# Side-chain swaps in a nanobody against a YCII-related protein

A phenylalanine on a helix marks this site on a YCII-related domain-containing protein from Negativicutes. The surrounding surface mixes hydrophobic side chains with glutamates, lysines and a short valine-glycine-proline stretch of strand.

Target sequence: MFIINQTLKAEKIPAGKGEELFKQHVAWFTKHFEAGNFILVGPYTDKEMAGIMISPAESKEAVEKILQEDVYYADGLADYEVRSFTAGKVAANFAEFAGR

Starting nanobody sequence: EVQLLESGGGEVQPGGSLRLSCAASGFDFIWYTMSWYRQAPGKQREWVSTISIQGRTKYAESVKGRFTISRDNAKNTLYLQMSSLRAEDTAVYYCAKGRPWETSLGESEEDYDYWGQGTLVTVKP

Modelled complex:
């Protein structure tokens, strides 16, 4: 399992492009969520311009390939911290917490 | 298609309370700042309150301490709890969806790209 901590570098976003780029970013993580490449996606509530993704991808290389499709990746507009972990305990009712 | 459906309006006595709801669909609710606006007869639409995606809130001075904005991201629903209602609170209340990217507690109508049809709140004299 992989956790991805993304932090956007807001100061690097070209003036007037924020909305356009965000729409592309949302489309990217939505596509991968629907494909099962992300099983959790959400914004941090205690850090601006930052979010979390959890991926069941088989390797760090597979995660990196997914991240390279994000509009923020090629121009270095975000930092991506990727950590590997084992899902030790998973609550059977986890989906009840959507939006929490 | 984006939809915002307000409900919970009605007639109330001065000092009374109402809870407005705004059911959202057609977009991924948790990623957008949401706001309440109101328009009294013969007046321009005015900002009431904003809640960010992080749950930070801001209020117009005229409603501060009396109104509470909240959101339920699991139900895709925005709320406005109104208490200590006054005659000057009589208006049609509108829910507004923030533009993509807009994470600030925006007060300007240009920060919002969709409005509902509104729900009428009448505070009796």
């Amino acid at each position: 399992m992989f956790i991805i901590n993304q932090t956007l570098k807001a100061e690097k976003i070209p003036a007037g492009k924020g909305e356009e780029l965000f729409k592309q970013h949302v489309a990217w993580f939505t596509k991968h969520f629907e494909a099962g490449n992300f099983i959790l996606v959400g914004p941090y509530t205690d850090k601006e311009m930052a979010g979390i993704m959890i991926s069941p991808a088989e390797s760090k290389e597979a995660v990196e390939k997914i991240l390279q499709e994000d509009v923020y990746y090629a121009d270095g507009l975000a930092d991506y911290e990727v950590r590997s972990f084992t899902a030790g305990k998973v609550a059977a009712n986890f989906a009840e917490f959507a939006g929490r | 298609e984006v939809q915002l459906l307000e409900s919970g309006g009605g007639e109330v006595q001065p000092g009374g309370s109402l809870r407005l709801s705004c059911a959202a669909s057609g977009f991924d609710f948790i990623w957008y700042t949401m706001s309440w606006y109101r328009q009294a007869p013969g007046k321009q639409r005015e900002w009431v309150s904003t809640i960010s995606i992080q749950g930070r809130t801001k209020y117009a001075e005229s409603v501060k301490g009396r109104f509470t904005i909240s959101r339920d991201n699991a139900k895709n629903t925005l709320y406005l709890q109104m208490s200590s209602l006054r005659a000057e609170d009589t208006a049609v209340y509108y829910c507004a969806k923030g533009r993509p990217w807009e994470t600030s507690l925006g007060e300007s109508e240009e920060d919002y790209d969709y409005w509902g049809q509104g729900t009428l709140v009448t505070v009796k004299p």

Residues are numbered sequentially along each chain, without an antibody numbering scheme. Every structure and binding outcome here comes from computation, and none has been measured.

That phenylalanine is target F22. In the starting model it touches two binder tryptophans, W31 in the CDR1 loop and W101 in CDR3, while CDR2 meets the target loop carrying T45 and E48. Each design is made from the running best and compared with it.

## Q54->T

Q54->T appears to have essentially no effect on predicted binding. Binder Q54, in CDR2, rests against target T45, and the shorter, still polar threonine does the same. A salt bridge forms elsewhere, between binder K97 and target E19, without evident benefit. The starting design remains the running best.

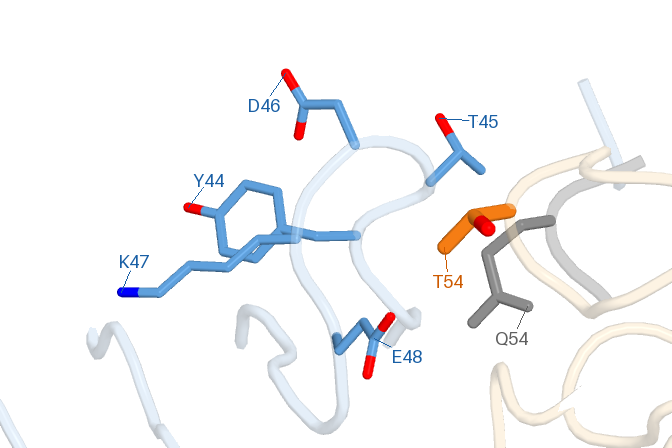
Q54->T near target T45 and E48, with the old side chain gray, the new one orange and target residues blue. Each close-up shows one of several predicted models, with close polar atoms joined by dashes; the text follows the consensus of the predictions, so the two can differ.

## W101->Y

The affinity prediction for W101->Y is an improvement over the running best. In CDR3, the tryptophan lies against target L8, I13, G18, E19, F22 and M49, a mostly hydrophobic patch. Tyrosine keeps all of these but E19, while binder W31 loses touch with target F22. Added contact cannot explain the gain, but the smaller ring may fit more comfortably. Y101 is carried forward.

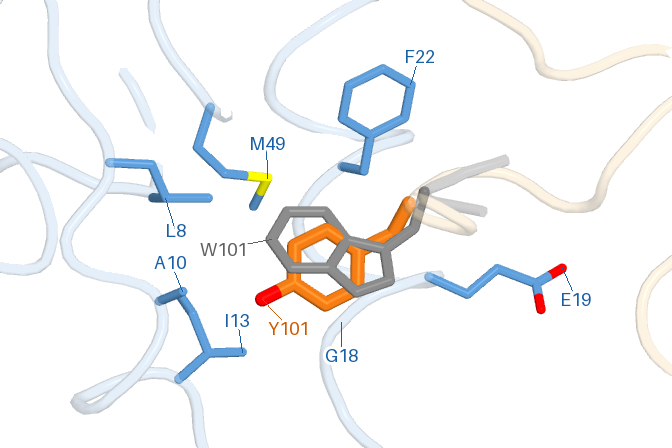
W101->Y among target L8, I13, G18, E19, F22 and M49.

## Y101->H

Y101->H in the binder is expected to lower affinity for the target. Histidine retains only target G18, giving up L8, I13, F22 and M49. Although aromatic, its ring is probably too small and polar to cover these greasy side chains. Y101 stays.

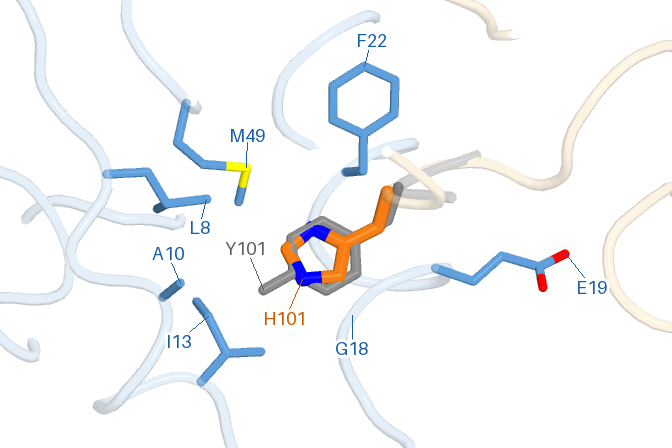
Y101->H with target L8, I13, G18, F22 and M49.

## Q54->V and Y101->I

Put simply, Q54->V with Y101->I is predicted to make this binder stick far less tightly. The original residues meet target T45 and the hydrophobic patch, respectively, but the variant cannot be placed reliably on the target. A branched isoleucine may be a poor substitute for a flat ring, though the two effects cannot be separated. Neither swap is kept.

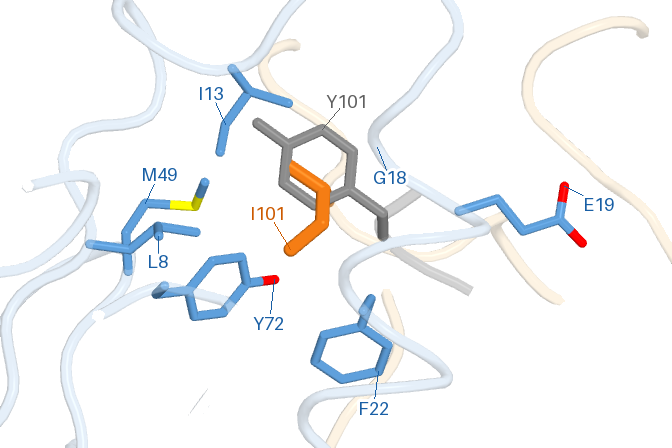
Y101->I near target L8, I13, F22 and M49.

## Y32->F and Q54->Y

Together, Y32->F and Q54->Y appear to impair modelled binding severely. Binder Y32, in CDR1, leans on target F22, whereas phenylalanine, lacking the hydroxyl, holds no lasting contact. The new Y54 keeps target T45, adds E48 and hydrogen-bonds to the backbone of M49. Extra contacts in one loop thus do not guarantee a better design. Neither swap can be blamed alone, and both are dropped.

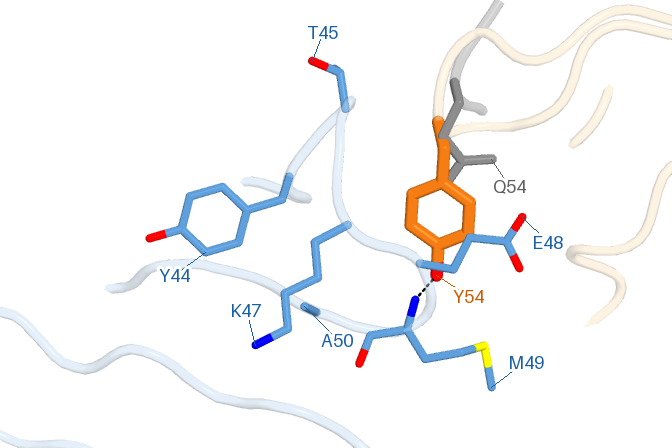
Q54->Y beside target T45, E48 and M49.

## D28->I and Y32->N

For D28->I with Y32->N, computed affinity shows a steep decline from the running best. In CDR1, D28 only grazes target V26 and T30, while Y32 lies against target F22. The variant has no dependable bound structure. Losing the aromatic ring could matter, as could replacing a charge with a hydrophobic group. The running best is unchanged.

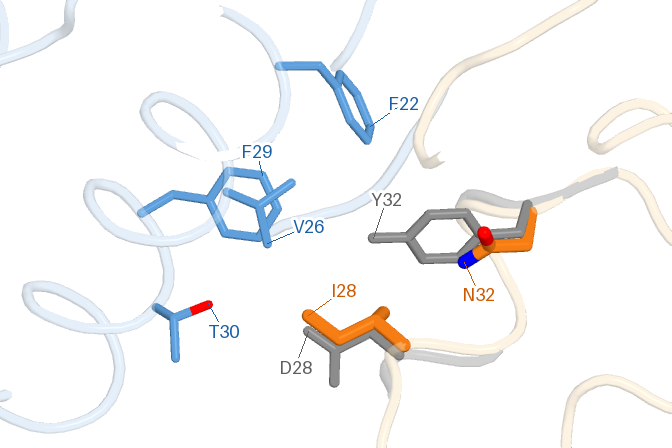
D28->I and Y32->N laid onto the earlier design's pose, near target F22, V26 and T30.

## P100->R and Y101->T

P100->R and Y101->T together are expected to lower affinity. Binder P100 touches E19, F22 and K23 on the target helix, and arginine keeps only F22. Threonine makes no stable contact with the patch that Y101 covers. The pair removes both a backbone constraint and a large ring from CDR3, and either loss could contribute. Both swaps are set aside.

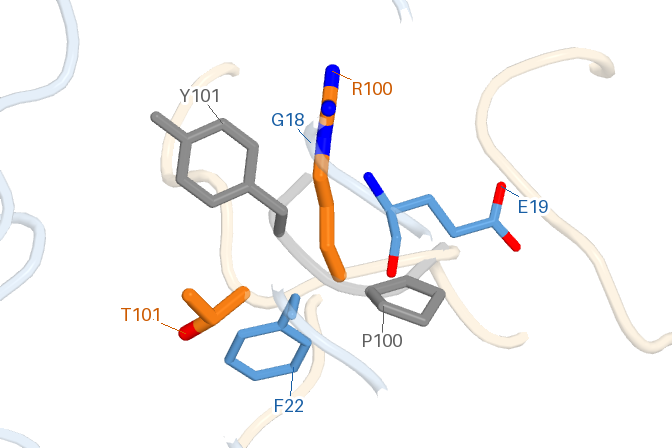
P100->R and Y101->T near target G18, E19 and F22, with the old binder laid onto the new pose.

## I53->M and Y101->M

With I53->M and Y101->M, the binder is predicted to stick less tightly. I53, in CDR2, sits against target P43, a contact methionine does not sustain. M101 preserves most of the tyrosine's neighbours but loses target I13. Flexible chains may hold these surfaces less well than stiffer ones, although neither swap is tested alone. I53 and Y101 remain.

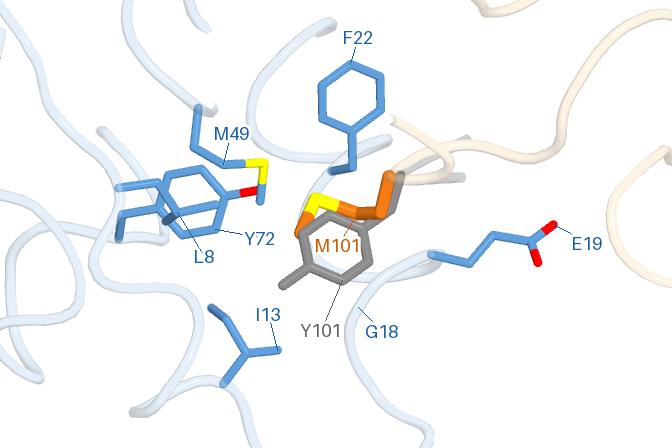
Y101->M among target L8, I13, G18, F22 and M49.

## I30->V

I30->V appears to improve predicted binding to the target. This CDR1 residue touches target P43 before and after the swap, so the contacts do not explain the gain. Valine keeps the branched, hydrophobic character with one carbon fewer and may sit more easily against the rigid proline. V30 joins Y101 in the running best.

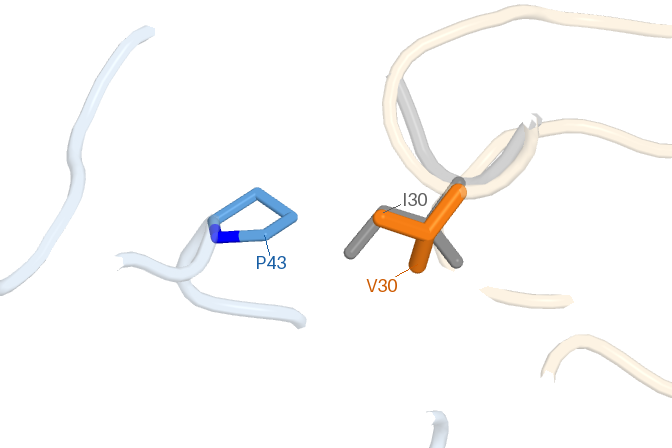
I30->V beside target P43.

## W31->I and Q54->H

The affinity forecast for W31->I with Q54->H is a large decline from the running best. Binder W31 spans target F22, F29, V41, G42 and P43, and Q54 meets target T45. No trustworthy pose emerges for the variant. Losing the broad indole, which bridges helix and strand, is a plausible cause, but the histidine may contribute. Neither swap is retained.

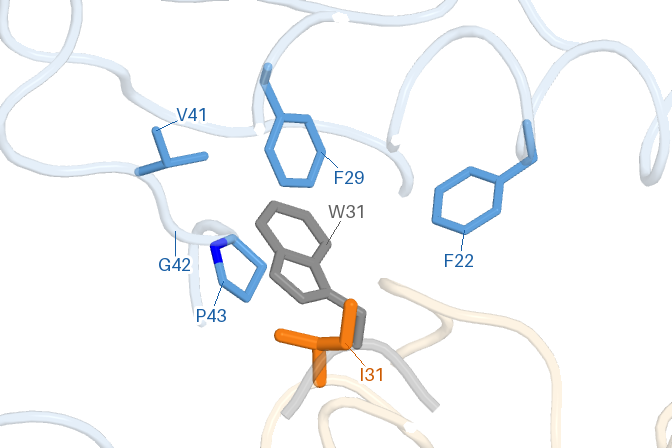
W31->I with target F22, F29, V41, G42 and P43.

## R99->K

R99->K in the binder is expected to reduce affinity. This CDR3 arginine forms a salt bridge with target E19, which lysine scarcely reaches. Both are positively charged, so the difference probably lies in arginine's length and its forked guanidinium group, which pairs well with a carboxylate. R99 stays.

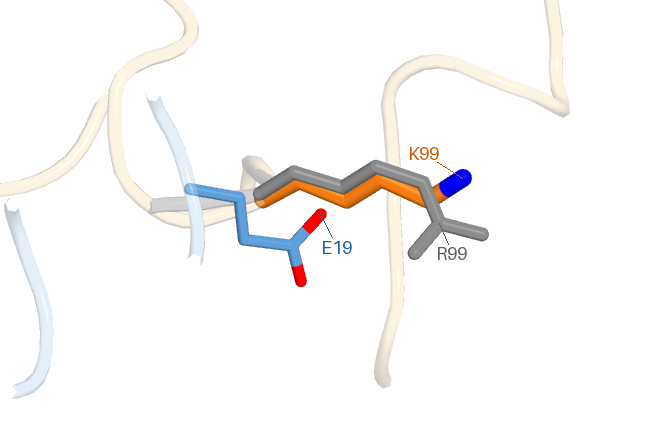
R99->K beside target E19.

## Y101->N

In short, Y101->N loosens the binder's predicted hold. In the running best, the tyrosine contacts target I13, G18, F22 and M49. Asparagine keeps only G18 and F22, and binder V30 also parts from target P43. As with histidine, a small polar group seems unable to cover the patch. The swap is discarded.

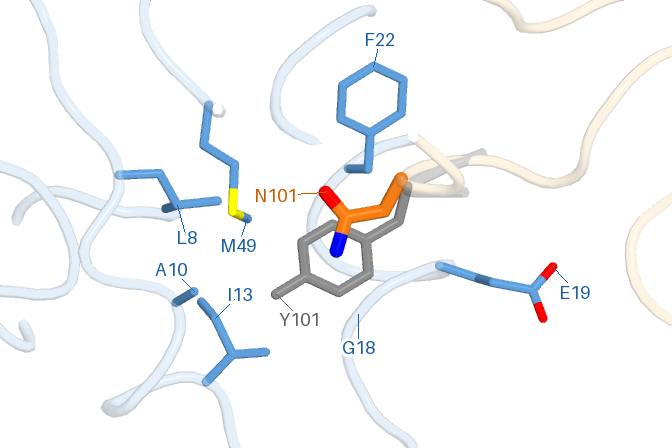
Y101->N near target I13, G18, F22 and M49.

## P100->N

P100->N appears to impair computed binding. Asparagine holds target F22 but loses E19 and K23. Next door, binder Y101 loses target I13 and G18, and new packing between binder R99 and target E19 does not compensate. This suggests that proline both supplies contact surface and shapes the loop that presents the tyrosine. P100 is kept.

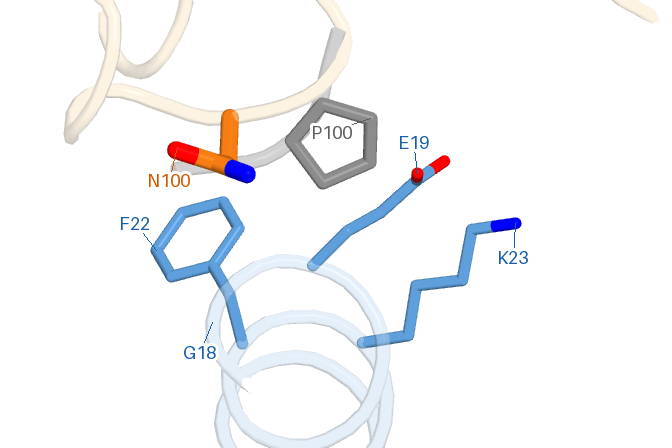
P100->N with target G18, E19, F22 and K23.

## F29->I and T103->S

Predicted affinity with binder swaps F29->I and T103->S improves on the running best. Position 29, in CDR1, has no persistent target contact in either form, and position 103, in CDR3, only brushes target M49 in both. Elsewhere, the binder's framework residue N73 gains a hydrogen bond to the backbone of target G99. The benefit may be indirect, through how the loops settle, and cannot be assigned to either swap. Both are carried forward.

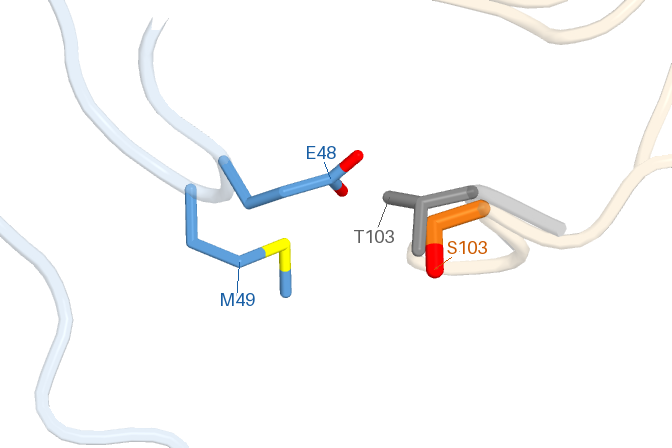
T103->S near target E48 and M49.

## Y101->W

Y101->W is expected to lower affinity sharply. Tryptophan keeps target L8, G18 and M49, reaches Y72 and hydrogen-bonds to the G18 backbone, but loses I13 and F22. Other contacts shift too: binder W31 gains target F22, S103 hydrogen-bonds to target E48, and P100 leaves target K23.

The bulkier ring seems to force a less favorable arrangement. The gap is wider than in the earlier W101->Y comparison, perhaps because the rest of the binder has changed. Y101 remains.

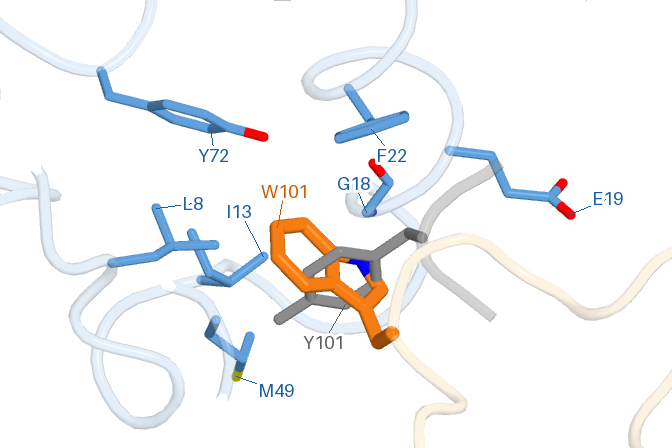
Y101->W among target L8, I13, G18, F22, M49 and Y72.

## V30->Y

Put simply, V30->Y makes the modelled binder stick much less tightly. Tyrosine touches target P43 just as valine does, so the contacts leave the drop unexplained. A large ring may crowd CDR1 without finding a new partner. V30 stays.

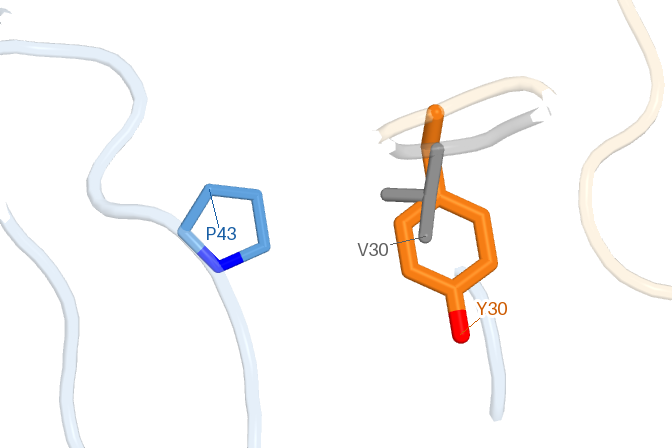
V30->Y beside target P43.

## Y101->K

Y101->K appears to weaken predicted binding. Lysine merely skims target F22 and abandons L8, I13, G18 and M49, although binder E102 now meets that methionine. Burying a charge among hydrophobic groups is costly, which probably keeps lysine out of the patch. The running best is unchanged.

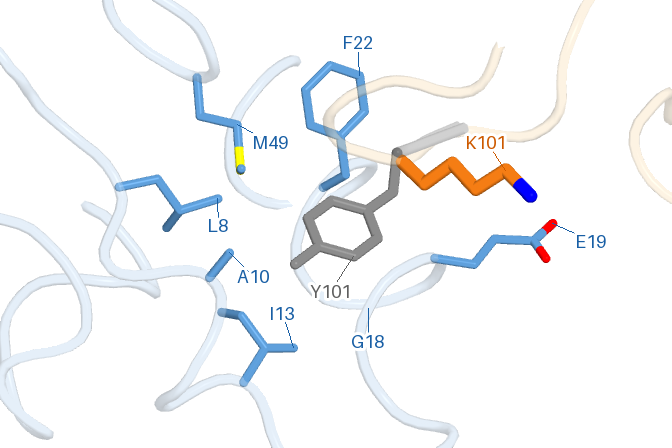
Y101->K with target L8, I13, G18, F22 and M49.

## V30->W

The affinity prediction for V30->W is a large decline from the running best. Target P43 is again the only partner before and after. Taken with the tyrosine and isoleucine designs, this suggests a size limit at binder position 30, though the contacts do not demonstrate one. Valine is retained.

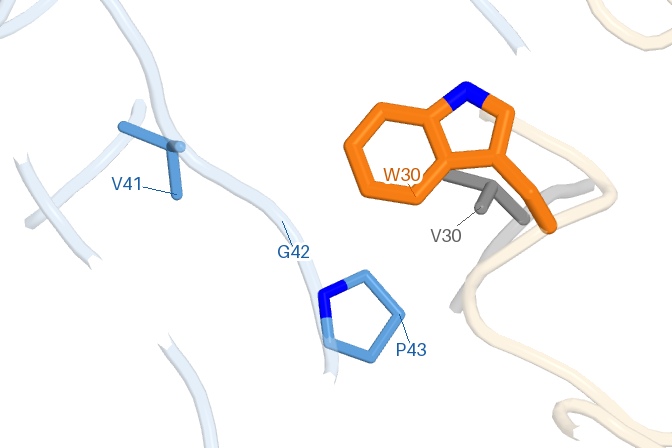
V30->W near target V41, G42 and P43.

## W31->R

W31->R in the binder is expected to lower affinity greatly. The tryptophan covers target F29, V41, G42 and P43, while the arginine variant yields no reliable complex. Glycine leaves room on a strand for a broad, flat ring, and a flexible charged chain is probably a poor replacement on this nonpolar surface. W31 stays.

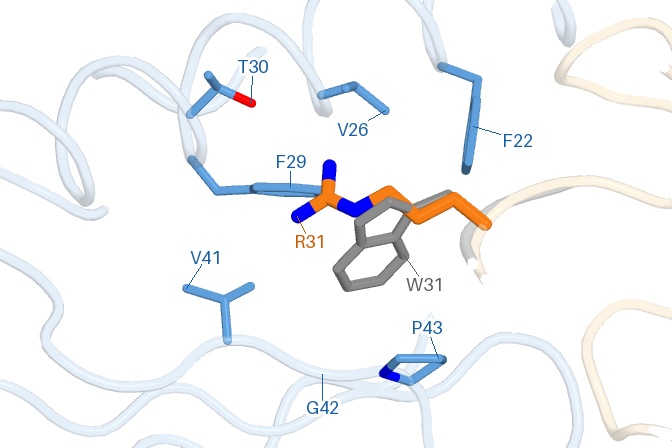
W31->R laid onto the earlier design's pose, near target F29, V41, G42 and P43.

## What this target wants from a binder

The best design overall carries F29->I, I30->V, W101->Y and T103->S. Its predicted binding is far better than that of the start, and its interface is modelled with confidence.

Final nanobody sequence: EVQLLESGGGEVQPGGSLRLSCAASGFDIVWYTMSWYRQAPGKQREWVSTISIQGRTKYAESVKGRFTISRDNAKNTLYLQMSSLRAEDTAVYYCAKGRPYESSLGESEEDYDYWGQGTLVTVKP

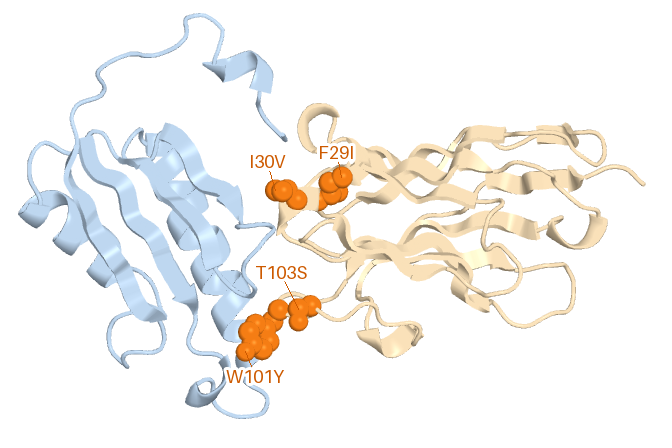
The final complex, with the target pale blue, the binder pale orange and side chains that differ from the start as orange spheres.

The predictions favor two aromatic anchors on the binder. Y101 covers target L8, I13, G18, F22 and M49, and fares better than bulkier tryptophan, smaller polar histidine or asparagine, and charged lysine. W31 supplies a broad ring over target F29 and the V41 to P43 strand. Beside it, position 30 does best with a small hydrophobic valine against target P43.

Along the target helix, the models favor a rigid proline at binder position 100 and an arginine at 99 to pair with target E19, which also has the like-charged binder D113 nearby. Further contacts join binder Y32 to target F22, I53 to P43, Q54 to T45, R56 to E48 and N73 to G99. Of these binder positions, only 54 is varied alone, and it tolerates threonine.

The changes to avoid, on these predictions, are large rings at binder position 30, positive charge at either aromatic anchor, and loss of P100 or R99. At this site, matching a side chain's size and chemistry to its surface appears to matter more than adding contacts.